The target is a Maf-like protein from Volvocaceae.

Target sequence: MASSLPQGRRMAVKMVDQQQKLAKLLQTKPRIILGSSSYARRQIMDQLSSEHGFSYEVRTADIDEKAIRDPHPETLVRLLARAKKDAIIAKMKAAGEEMHGLLITCDQVVVHEDRILEKPGSVDEAHEYIEGYGRSPASTVGAVLATDLASGRLAEEVESASIHFRPIPADVRERLVDEGKVFFCAGGLMIEHPLVEPHIERMDGSQCSVMGLPKHLVLRLLVQAAGV

Starting minibinder sequence: QLTRDERREIFLDQFDKLIKELAKELKEERKKSKRRRRRSKGGKKKDEEPPPEQPEITEKRLEIAEKMREKAEDGDDNFGFFLRR

A model of the two together, with the target as the first chain:
């Protein structure tokens, strides 16, 4: 009998093992907490929880995120995800909550041409960001942190996704900026917008990753933090 | 799990907080803008209109946030365009 497996089969065996560990974890009916005020992340978590048959609670960190700065995107999102975790833990302790369960915190930035893009601060800046996506791809860089509240065990990962655009026509860009929703989005980036979607050539990564909560990463980190 | 009514309540709370923050921010920006305006260069756009001052952008954001709150109050929940940061 063959004693070794090809590379592709070894990856498939790891995926089955991971799914078995997830199933074992979820059978215990663990307390799962999403540490986010983001509507997009709550929508994704609703999908994920429905798909896998678990329930979850929500907590918010309510920290001054602008007080945490770092020019390196990966470092910044790790710092912010950890700061959110610490704040939520402190709030739970102050409220006398039991410290058990798996807490998910995360943070994400938009990066374009080696710059972290914030919400546009002017009409000109909104035009500049959106026009720039025709020159080179936009990226998201996000951290997800899972914390076992009883043990303090941490699992953390940073994930990037890239969005490649065909040049967005000037009249479409004018409509997006005039509408004004782009001023609430880092980099003016709205991949689900009906005016934007037709101009997306491809994405390297998933839509849920771009929207701020990578489903597969959340599940993997829950398993790792629980120590299954 | 969150019901539709619970999500709506969360949206209304989030928009109320955002509107309050934007109103405060607009007030502070108008104070800073008044103090710093000493010259006219015709703005950063040299063709027709000077670029909007920061208070005008914050005012636009406040208007849009109020409209989105009205939509959420009416039962609309299509706000998935919000990214963190």
């Amino acid at each position: 009998m063959a004693s070794s497996l090809p590379q592709g089969r070894r990856m498939a065996v790891k995926m089955v093992d991971q799914q078995q560990k997830l199933a074992k974890l979820l059978q215990t009916k663990p307390r799962i907490i999403l540490g986010s005020s983001s509507y997009a992340r709550r929508q994704i978590m609703d999908q994920l929880s429905s798909e896998h048959g678990f329930s979850y609670e929500v907590r918010t960190a309510d920290i001054d995120e602008k007080a945490i700065r770092d020019p390196h995107p990966e470092t910044l999102v790790r710092l912010l995800a950890r700061a959110k975790k610490d704040a939520i833990i402190a709030k739970m302790k102050a409220a006398g909550e039991e410290m058990h369960g798996l807490l998910i915190t995360c943070d994400q930035v938009v990066v374009h041409e080696d710059r972290i893009l914030e919400k546009p601060g002017s009409v000109d800046e909104a035009h500049e960001y959106i026009e720039g996506y025709g020159r080179s791809p936009a990226s998201t860089v996000g951290a997800v942190l899972a914390t076992d509240l009883a043990s303090g065990r941490l699992a953390e990962e940073v994930e990037s996704a890239s969005i490649h655009f065909r040049p967005i026509p000037a009249d479409v860009r004018e409509r997006l900026v005039d509408e004004g929703k782009v001023f609430f989005c880092a980099g003016g980036l709205m991949i689900e917008h009906p005016l934007v979607e037709p101009h997306i050539e491809r994405m390297d990564g998933s839509q849920c990753s771009v929207m701020g909560l990578p489903k597969h990463l959340v599940l993997r980190l829950l398993v790792q933090a629980a120590g299954v | 799990q969150l019901t539709r009514d619970e999500r709506r309540e969360i949206f209304l709370d989030q928009f109320d907080k955002l509107i309050k923050e934007l109103a405060k921010e607009l007030k502070e920006e108008r104070k800073k803008s008044k103090r710093r305006r000493r010259r006219s260069k015709g703005g950063k756009k040299k063709d027709e209109e000077p670029p909007p001052e920061q208070p005008e952008i914050t005012e636009k954001r406040l208007e849009i946030a109020e409209k989105m709150r009205e939509k959420a109050e009416d039962g609309d929940d299509n706000f998935g365009f919000f990214l963190r940061r």

All structures and binding effects described here are computed predictions, not measurements.

The first candidate carries L83A, in the binder's C-terminal loop, and its predicted binding is essentially unchanged. Neither it nor the starting design can be placed reliably on the target, so the result says little about what the larger leucine might offer. The starting design remains the best design so far.

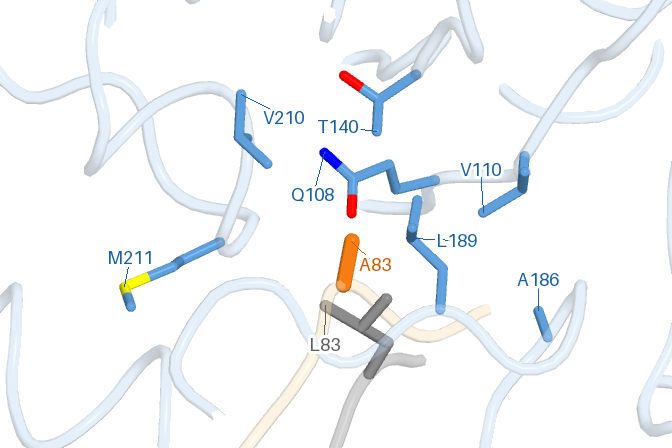
L83A is shown with the old side chain in gray, the new one in orange and target residues, including Gln108, Leu189 and Met211, in blue. In every panel, a dashed line is a polar contact in that particular model; only those that persist from model to model count as bonds in the text.

Combining Q1G, K45E and L83I in the loops with R61F in helix 2 is predicted to impair binding. The mutations remove two positive charges and add a negative one, but with the binding mode still uncertain, no contact accounts for the loss.

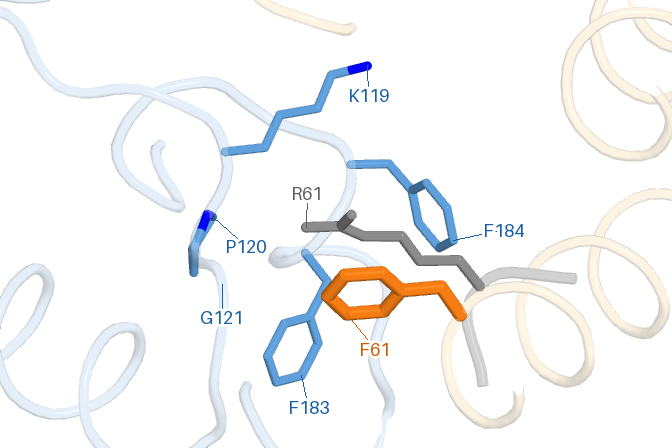
R61F is shown with target Lys119, Pro120, Phe183 and Phe184.

A candidate with P51V, Q54M, R61W and D77V ranks worse. It makes helix 2 more hydrophobic at positions 54 and 61 and puts valine at two loop sites, yet the added nonpolar surface yields no well-defined complex.

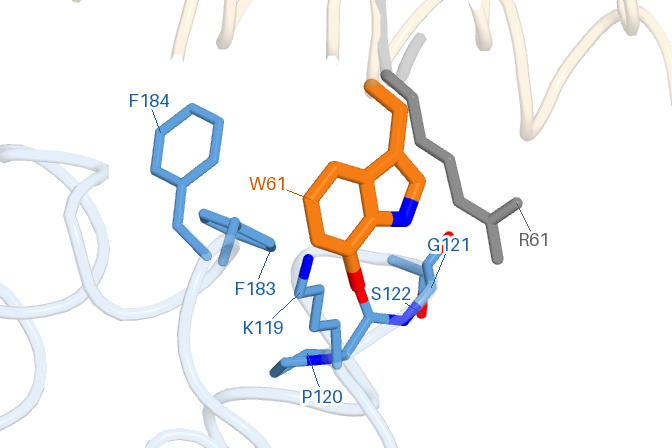
R61W appears near target Pro120, Phe183 and Phe184, with the old binder overlaid on the new pose.

R61T alone is predicted to be deleterious. This isolates binder position 61: a short, neutral threonine apparently cannot replace the reach, charge or hydrogen-bond donors of arginine, although no dependable contacts show which matters.

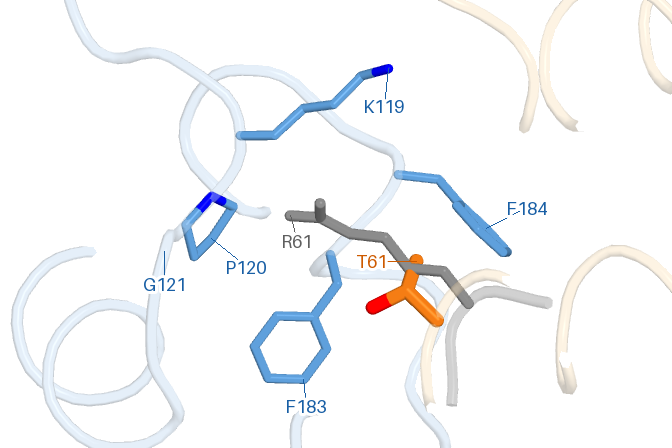
Target Lys119, Pro120, Gly121, Phe183 and Phe184 accompany this view of R61T.

With F79Y, F81R and R85F, predicted binding stays about the same. The binder's C-terminal loop gains a hydroxyl, and an aromatic ring and a positive charge trade places. Its placement remains unresolved, and the mutations are not kept.

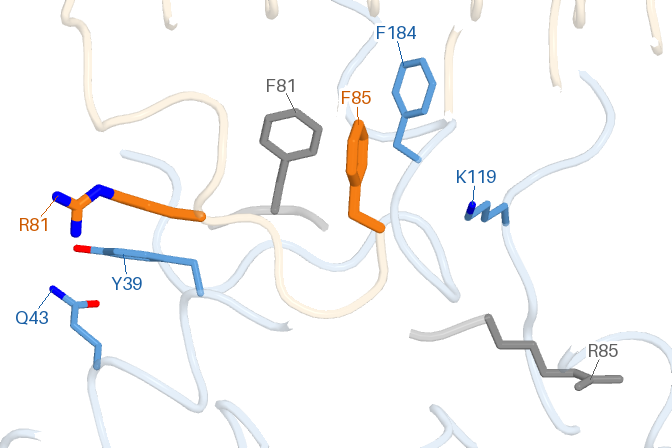
R85F and F81R are drawn with target Tyr39, Gln43, Lys119 and Phe184, the old binder superposed on the new pose.

The candidate bearing R7K, R61Y, D77N and F82L is predicted to bind more weakly. The mutation in helix 1 conserves charge, while those in the loop remove an acid and a ring. Loss of binder Arg61 is a plausible cause given R61T, though it is not isolated here.

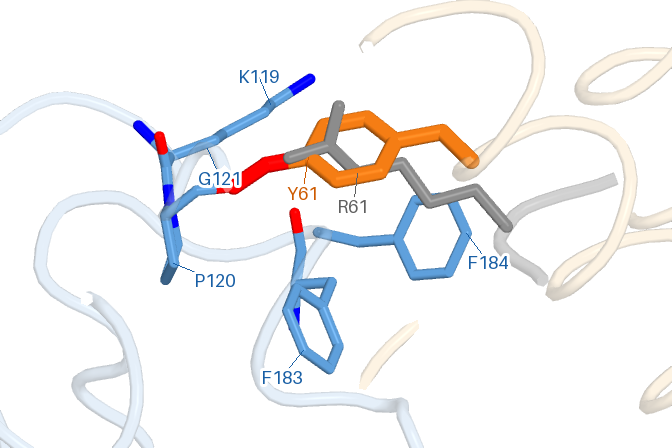
R61Y is seen alongside target Pro120, Gly121, Phe183 and Phe184.

Predicted binding is reduced by K45N, P51N, K60I and R61W together. Two loop residues become asparagine, and two adjacent basic residues in helix 2 become hydrophobic. There is no trustworthy interface from which to explain the result.

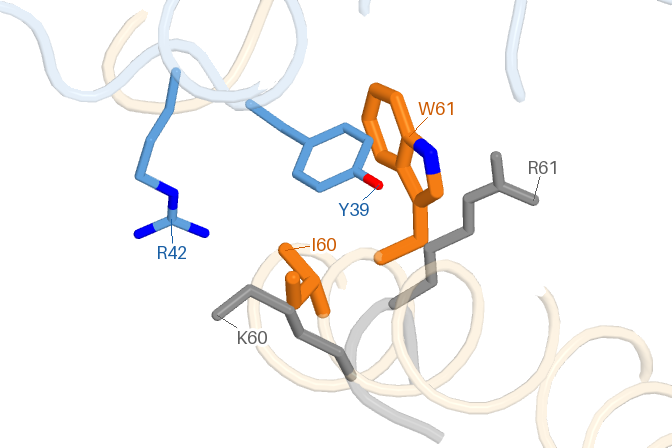
R61W and K60I are shown with target Tyr39 and Arg42, the old binder laid onto the new pose.

The single mutation P51A is predicted to be neutral. Removing proline should loosen the loop before helix 2, but the alanine makes no persistent contact with the target, which fits the lack of effect.

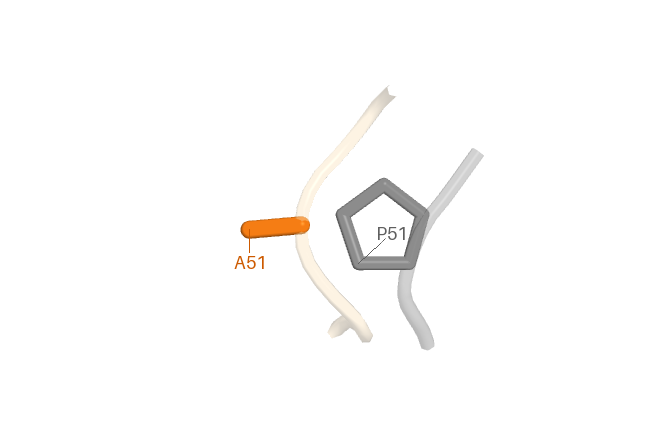
P51A is shown with the old binder overlaid on the new pose and no target residue near enough to draw.

Q1H, K60N and R61W give a candidate that ranks worse, again without a settled binding mode. Tryptophan at binder position 61 has now accompanied a loss whether its neighbor at 60 is lysine, isoleucine or asparagine, which casts suspicion on the shared mutation.

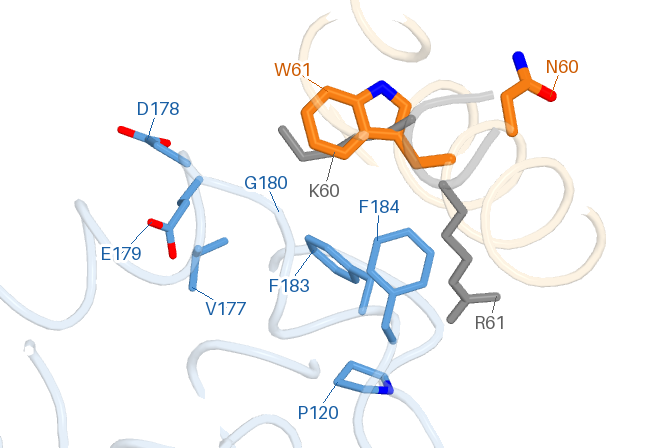
R61W and K60N appear with target Pro120, Glu179, Phe183 and Phe184.

The set K45M, R61N, F81S and R85I is predicted to impair binding. Asparagine keeps position 61 polar but is shorter and uncharged, and the C-terminal loop loses a ring and a charge. Contacts are too uncertain to separate these effects, and the starting design is still the best design so far.

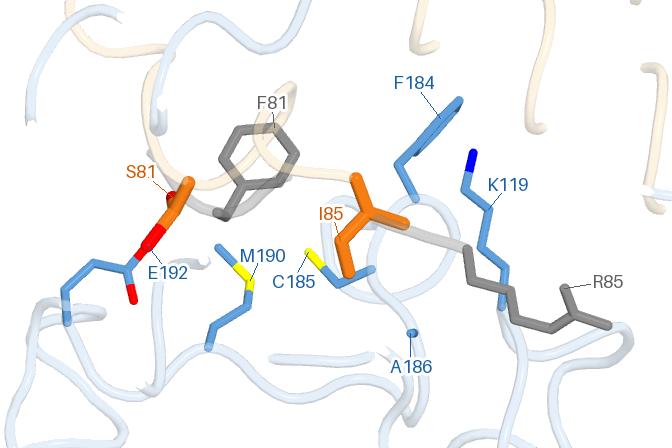
R85I and F81S are drawn with target Lys119, Phe184 and Glu192, the old binder superposed on the new pose.

F79L, in the C-terminal loop, is predicted to improve binding and is carried forward. Leu79 has no stable target contact, so the benefit may be indirect, perhaps because the smaller side chain lets the loop settle. The model now has an interpretable interface. In helix 1, binder Ile10 and Phe11 rest against target Arg42 and Tyr39, respectively. In helix 2, binder Arg61 hydrogen-bonds to the backbone of target Pro120 and Phe183 and lies against Phe184, offering a possible reason for the earlier losses at that position.

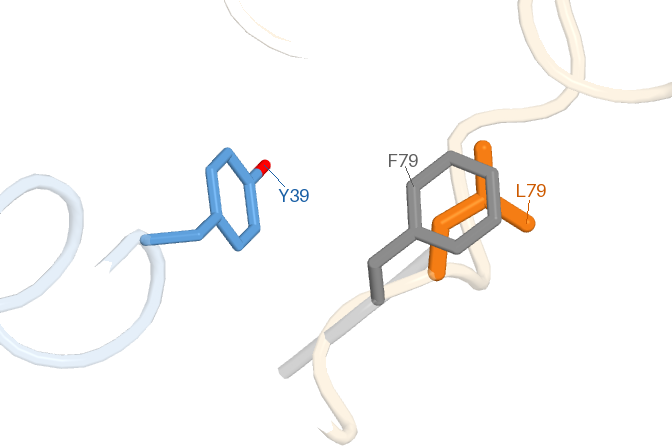
F79L is shown with target Tyr39.

Adding Q1N, I57L, N78S and F82N to this design greatly reduces predicted binding. Beforehand, binder Gln1 hydrogen-bonds to target Ser50, and binder Ile57 fits against target Gly121, Ser122 and Phe183. Binder Phe82 grazes target Phe184, while Asn78 has no regular partner. Afterward, the binder has no reliable placement. A shorter amide at 1, different branching at 57 or a polar group at 82 could each contribute.

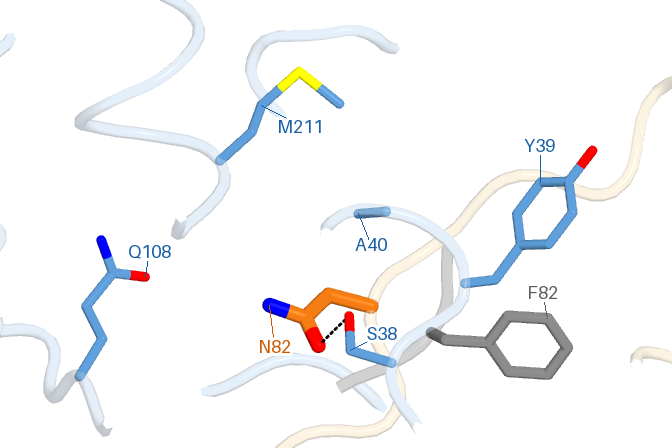
F82N appears with target Tyr39, Ala40, Gln108 and Met211.

R61D on its own ranks far worse than the best design so far, and the defined binding mode disappears. Arginine can donate hydrogen bonds to the backbone carbonyls of target Pro120 and Phe183 while laying its long chain on Phe184. Aspartate is short, cannot donate those bonds and would bring negative charge toward the carbonyl oxygens, which probably explains the loss.

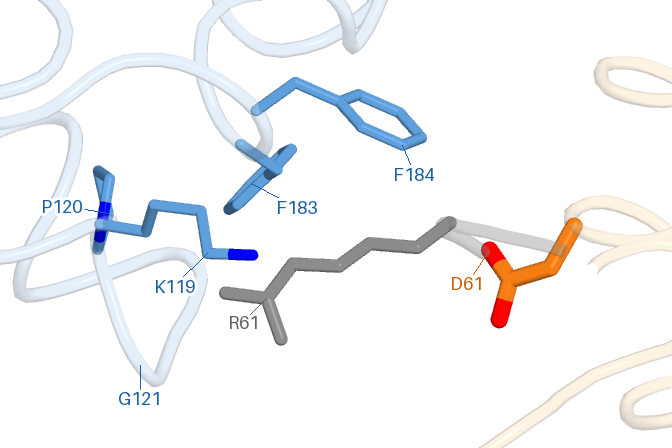
R61D is shown near target Pro120, Phe183 and Phe184, with the variant laid onto the earlier design's pose.

The combination of I10F, F11K, K60E and D77P is predicted to be strongly deleterious. It enlarges the residue against target Arg42, replaces the ring against target Tyr39 with a charged chain, and reverses the charge of the lysine lying on target Phe183. Binder Asp77, which only brushes Tyr39, becomes a rigid proline. The complex is no longer well defined, possibly because both helices are disturbed at once.

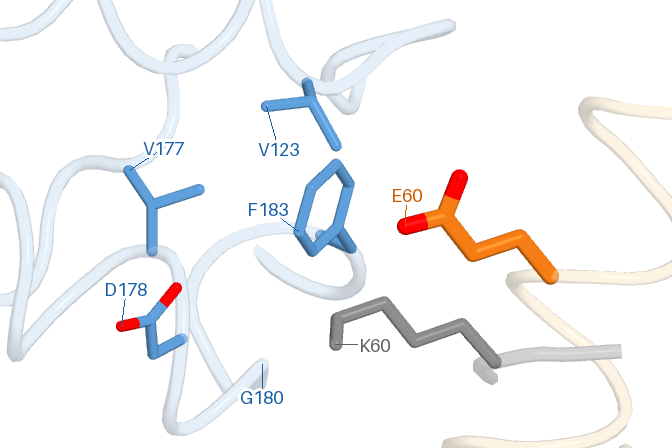
K60E is drawn with target Val123, Asp178, Gly180 and Phe183.

With R7K, I57Y and R85M, the binder is predicted to bind much more tightly, and this becomes the best design so far. Binder Tyr57 keeps the isoleucine's contacts with target Gly121, Ser122 and Phe183, extends to Pro120 and Val123, and hydrogen-bonds to the Pro120 backbone. A ring tipped with a hydroxyl seems well suited to this mix of nonpolar surface and exposed backbone. Binder Lys7 rests on target Tyr39, where arginine had no lasting contact. Binder Met85 lies against target Lys119, replacing the arginine's faint contacts with Glu65, Asp107 and Gln108.

The binder also shifts on the target. Its Ile64, Phe81 and Phe82 gain contacts with target Phe183, Glu192 and Lys181, respectively. Binder Gln1 loses its hydrogen bond to Ser50, and Arg61 loses both backbone bonds while lying against target Phe183 and Phe184, so those bonds appear dispensable in this arrangement. Tyr57 is an attractive explanation for the gain, but the credit belongs to the three mutations jointly.

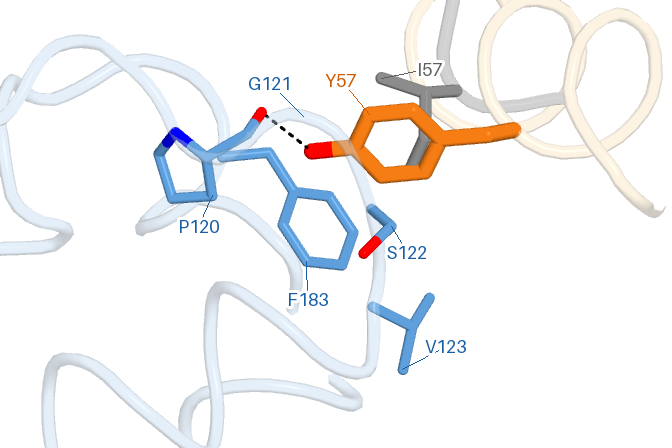
I57Y is shown with target Pro120, Gly121, Ser122, Val123 and Phe183.

A candidate adding L22A, R61L, G80Y and F82L ranks far worse. Binder Leu61 still touches target Phe183 and Phe184, but Leu82 loses the phenylalanine's contacts with target Lys181 and Phe184, and Ala22 gives up a light touch on Phe184. Binder Tyr80 merely skims target Glu192, much as glycine skimmed Tyr39. Elsewhere in the loop, Leu83 gains target Ala40 and Met211, while Phe81 leaves Glu192 and Arg84 leaves Ala40. Thinner coverage of Phe184 and removal of the Arg61 charge are both plausible causes, and none of these mutations is retained.

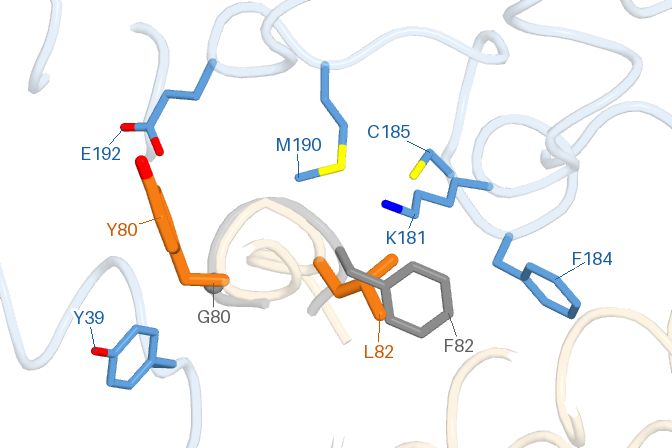
G80Y and F82L appear with target Tyr39, Lys181, Phe184 and Glu192.

Together, L2F, L83I, R84Q and M85R are predicted to be beneficial, and all are kept. Where binder Leu2 only grazed target Tyr39 and Asp46, the broader Phe2 sits against Tyr39, Arg42, Gln43 and Asp46 along a target helix. The restored Arg85 trades the methionine's contact with Lys119 for a salt bridge to target Asp107, contact with Glu65 and a hydrogen bond from its own backbone to target Arg41. Its positive charge suits that acidic patch.

There are apparent costs as well. Binder Arg84 had a salt bridge to target Glu192, a hydrogen bond to the Leu189 backbone and contacts with Ala40 and Met211, whereas Gln84 just brushes Phe184. Binder Ile83 lacks the leucine's slight contact with Tyr39, and Phe82 parts from target Lys181. The gains at the two ends of the binder presumably outweigh these losses, though no mutation is tested separately.

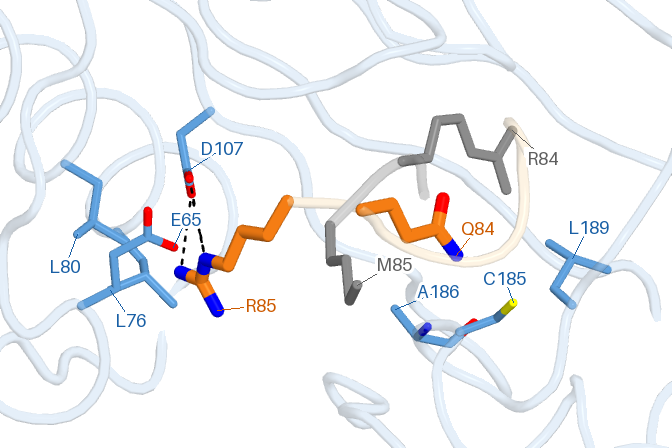
M85R and R84Q are shown with target Glu65, Asp107 and Leu189, the old binder overlaid on the new pose.

This candidate is the best design overall and ranks far better than the start, with a confidently predicted interface. It carries L2F, R7K, I57Y, F79L, L83I and R84Q, with position 85 back at its original arginine.

Final sequence: QFTRDEKREIFLDQFDKLIKELAKELKEERKKSKRRRRRSKGGKKKDEEPPPEQPEYTEKRLEIAEKMREKAEDGDDNLGFFIQR

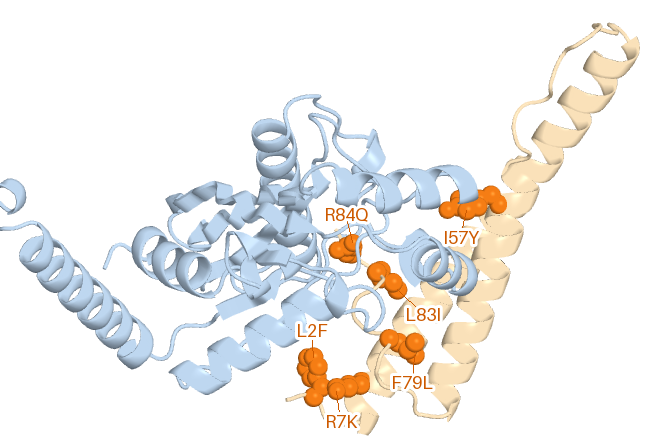
The whole final complex has the target in pale blue, the binder in pale orange and side chains that differ from the start as orange spheres.

The predictions favor a binder that covers two aromatic sites on this target. At target Phe183 and Phe184, they favor long or nonpolar side chains, supplied by binder Leu18, Leu22, Lys60, Arg61, Ile64 and Phe82, with Met68 on nearby Lys181. Binder Tyr57 extends this surface across target Pro120 to Val123, using both its ring and a hydrogen bond. Around target Tyr39 and Arg42, the favored design offers rings and aliphatic chains from Phe2, Lys7, Ile10 and Phe11. Polar contacts complete the interface: binder Gln1 meets target Asp46 and Gln47, binder Gln14 bonds to the Ser37 backbone, and binder Arg85 pairs with Asp107.

The clearest preferences, supported by single mutations, are arginine at binder position 61 and leucine over phenylalanine at 79, even though the latter makes no steady contact. Every candidate that replaces Arg61 ranks worse, whether the substitute is aromatic, aliphatic, polar or acidic. With less certainty, because these mutations come in groups, the predictions also argue against a charged residue at 11, an acid at 60 and smaller side chains at 22 and 82.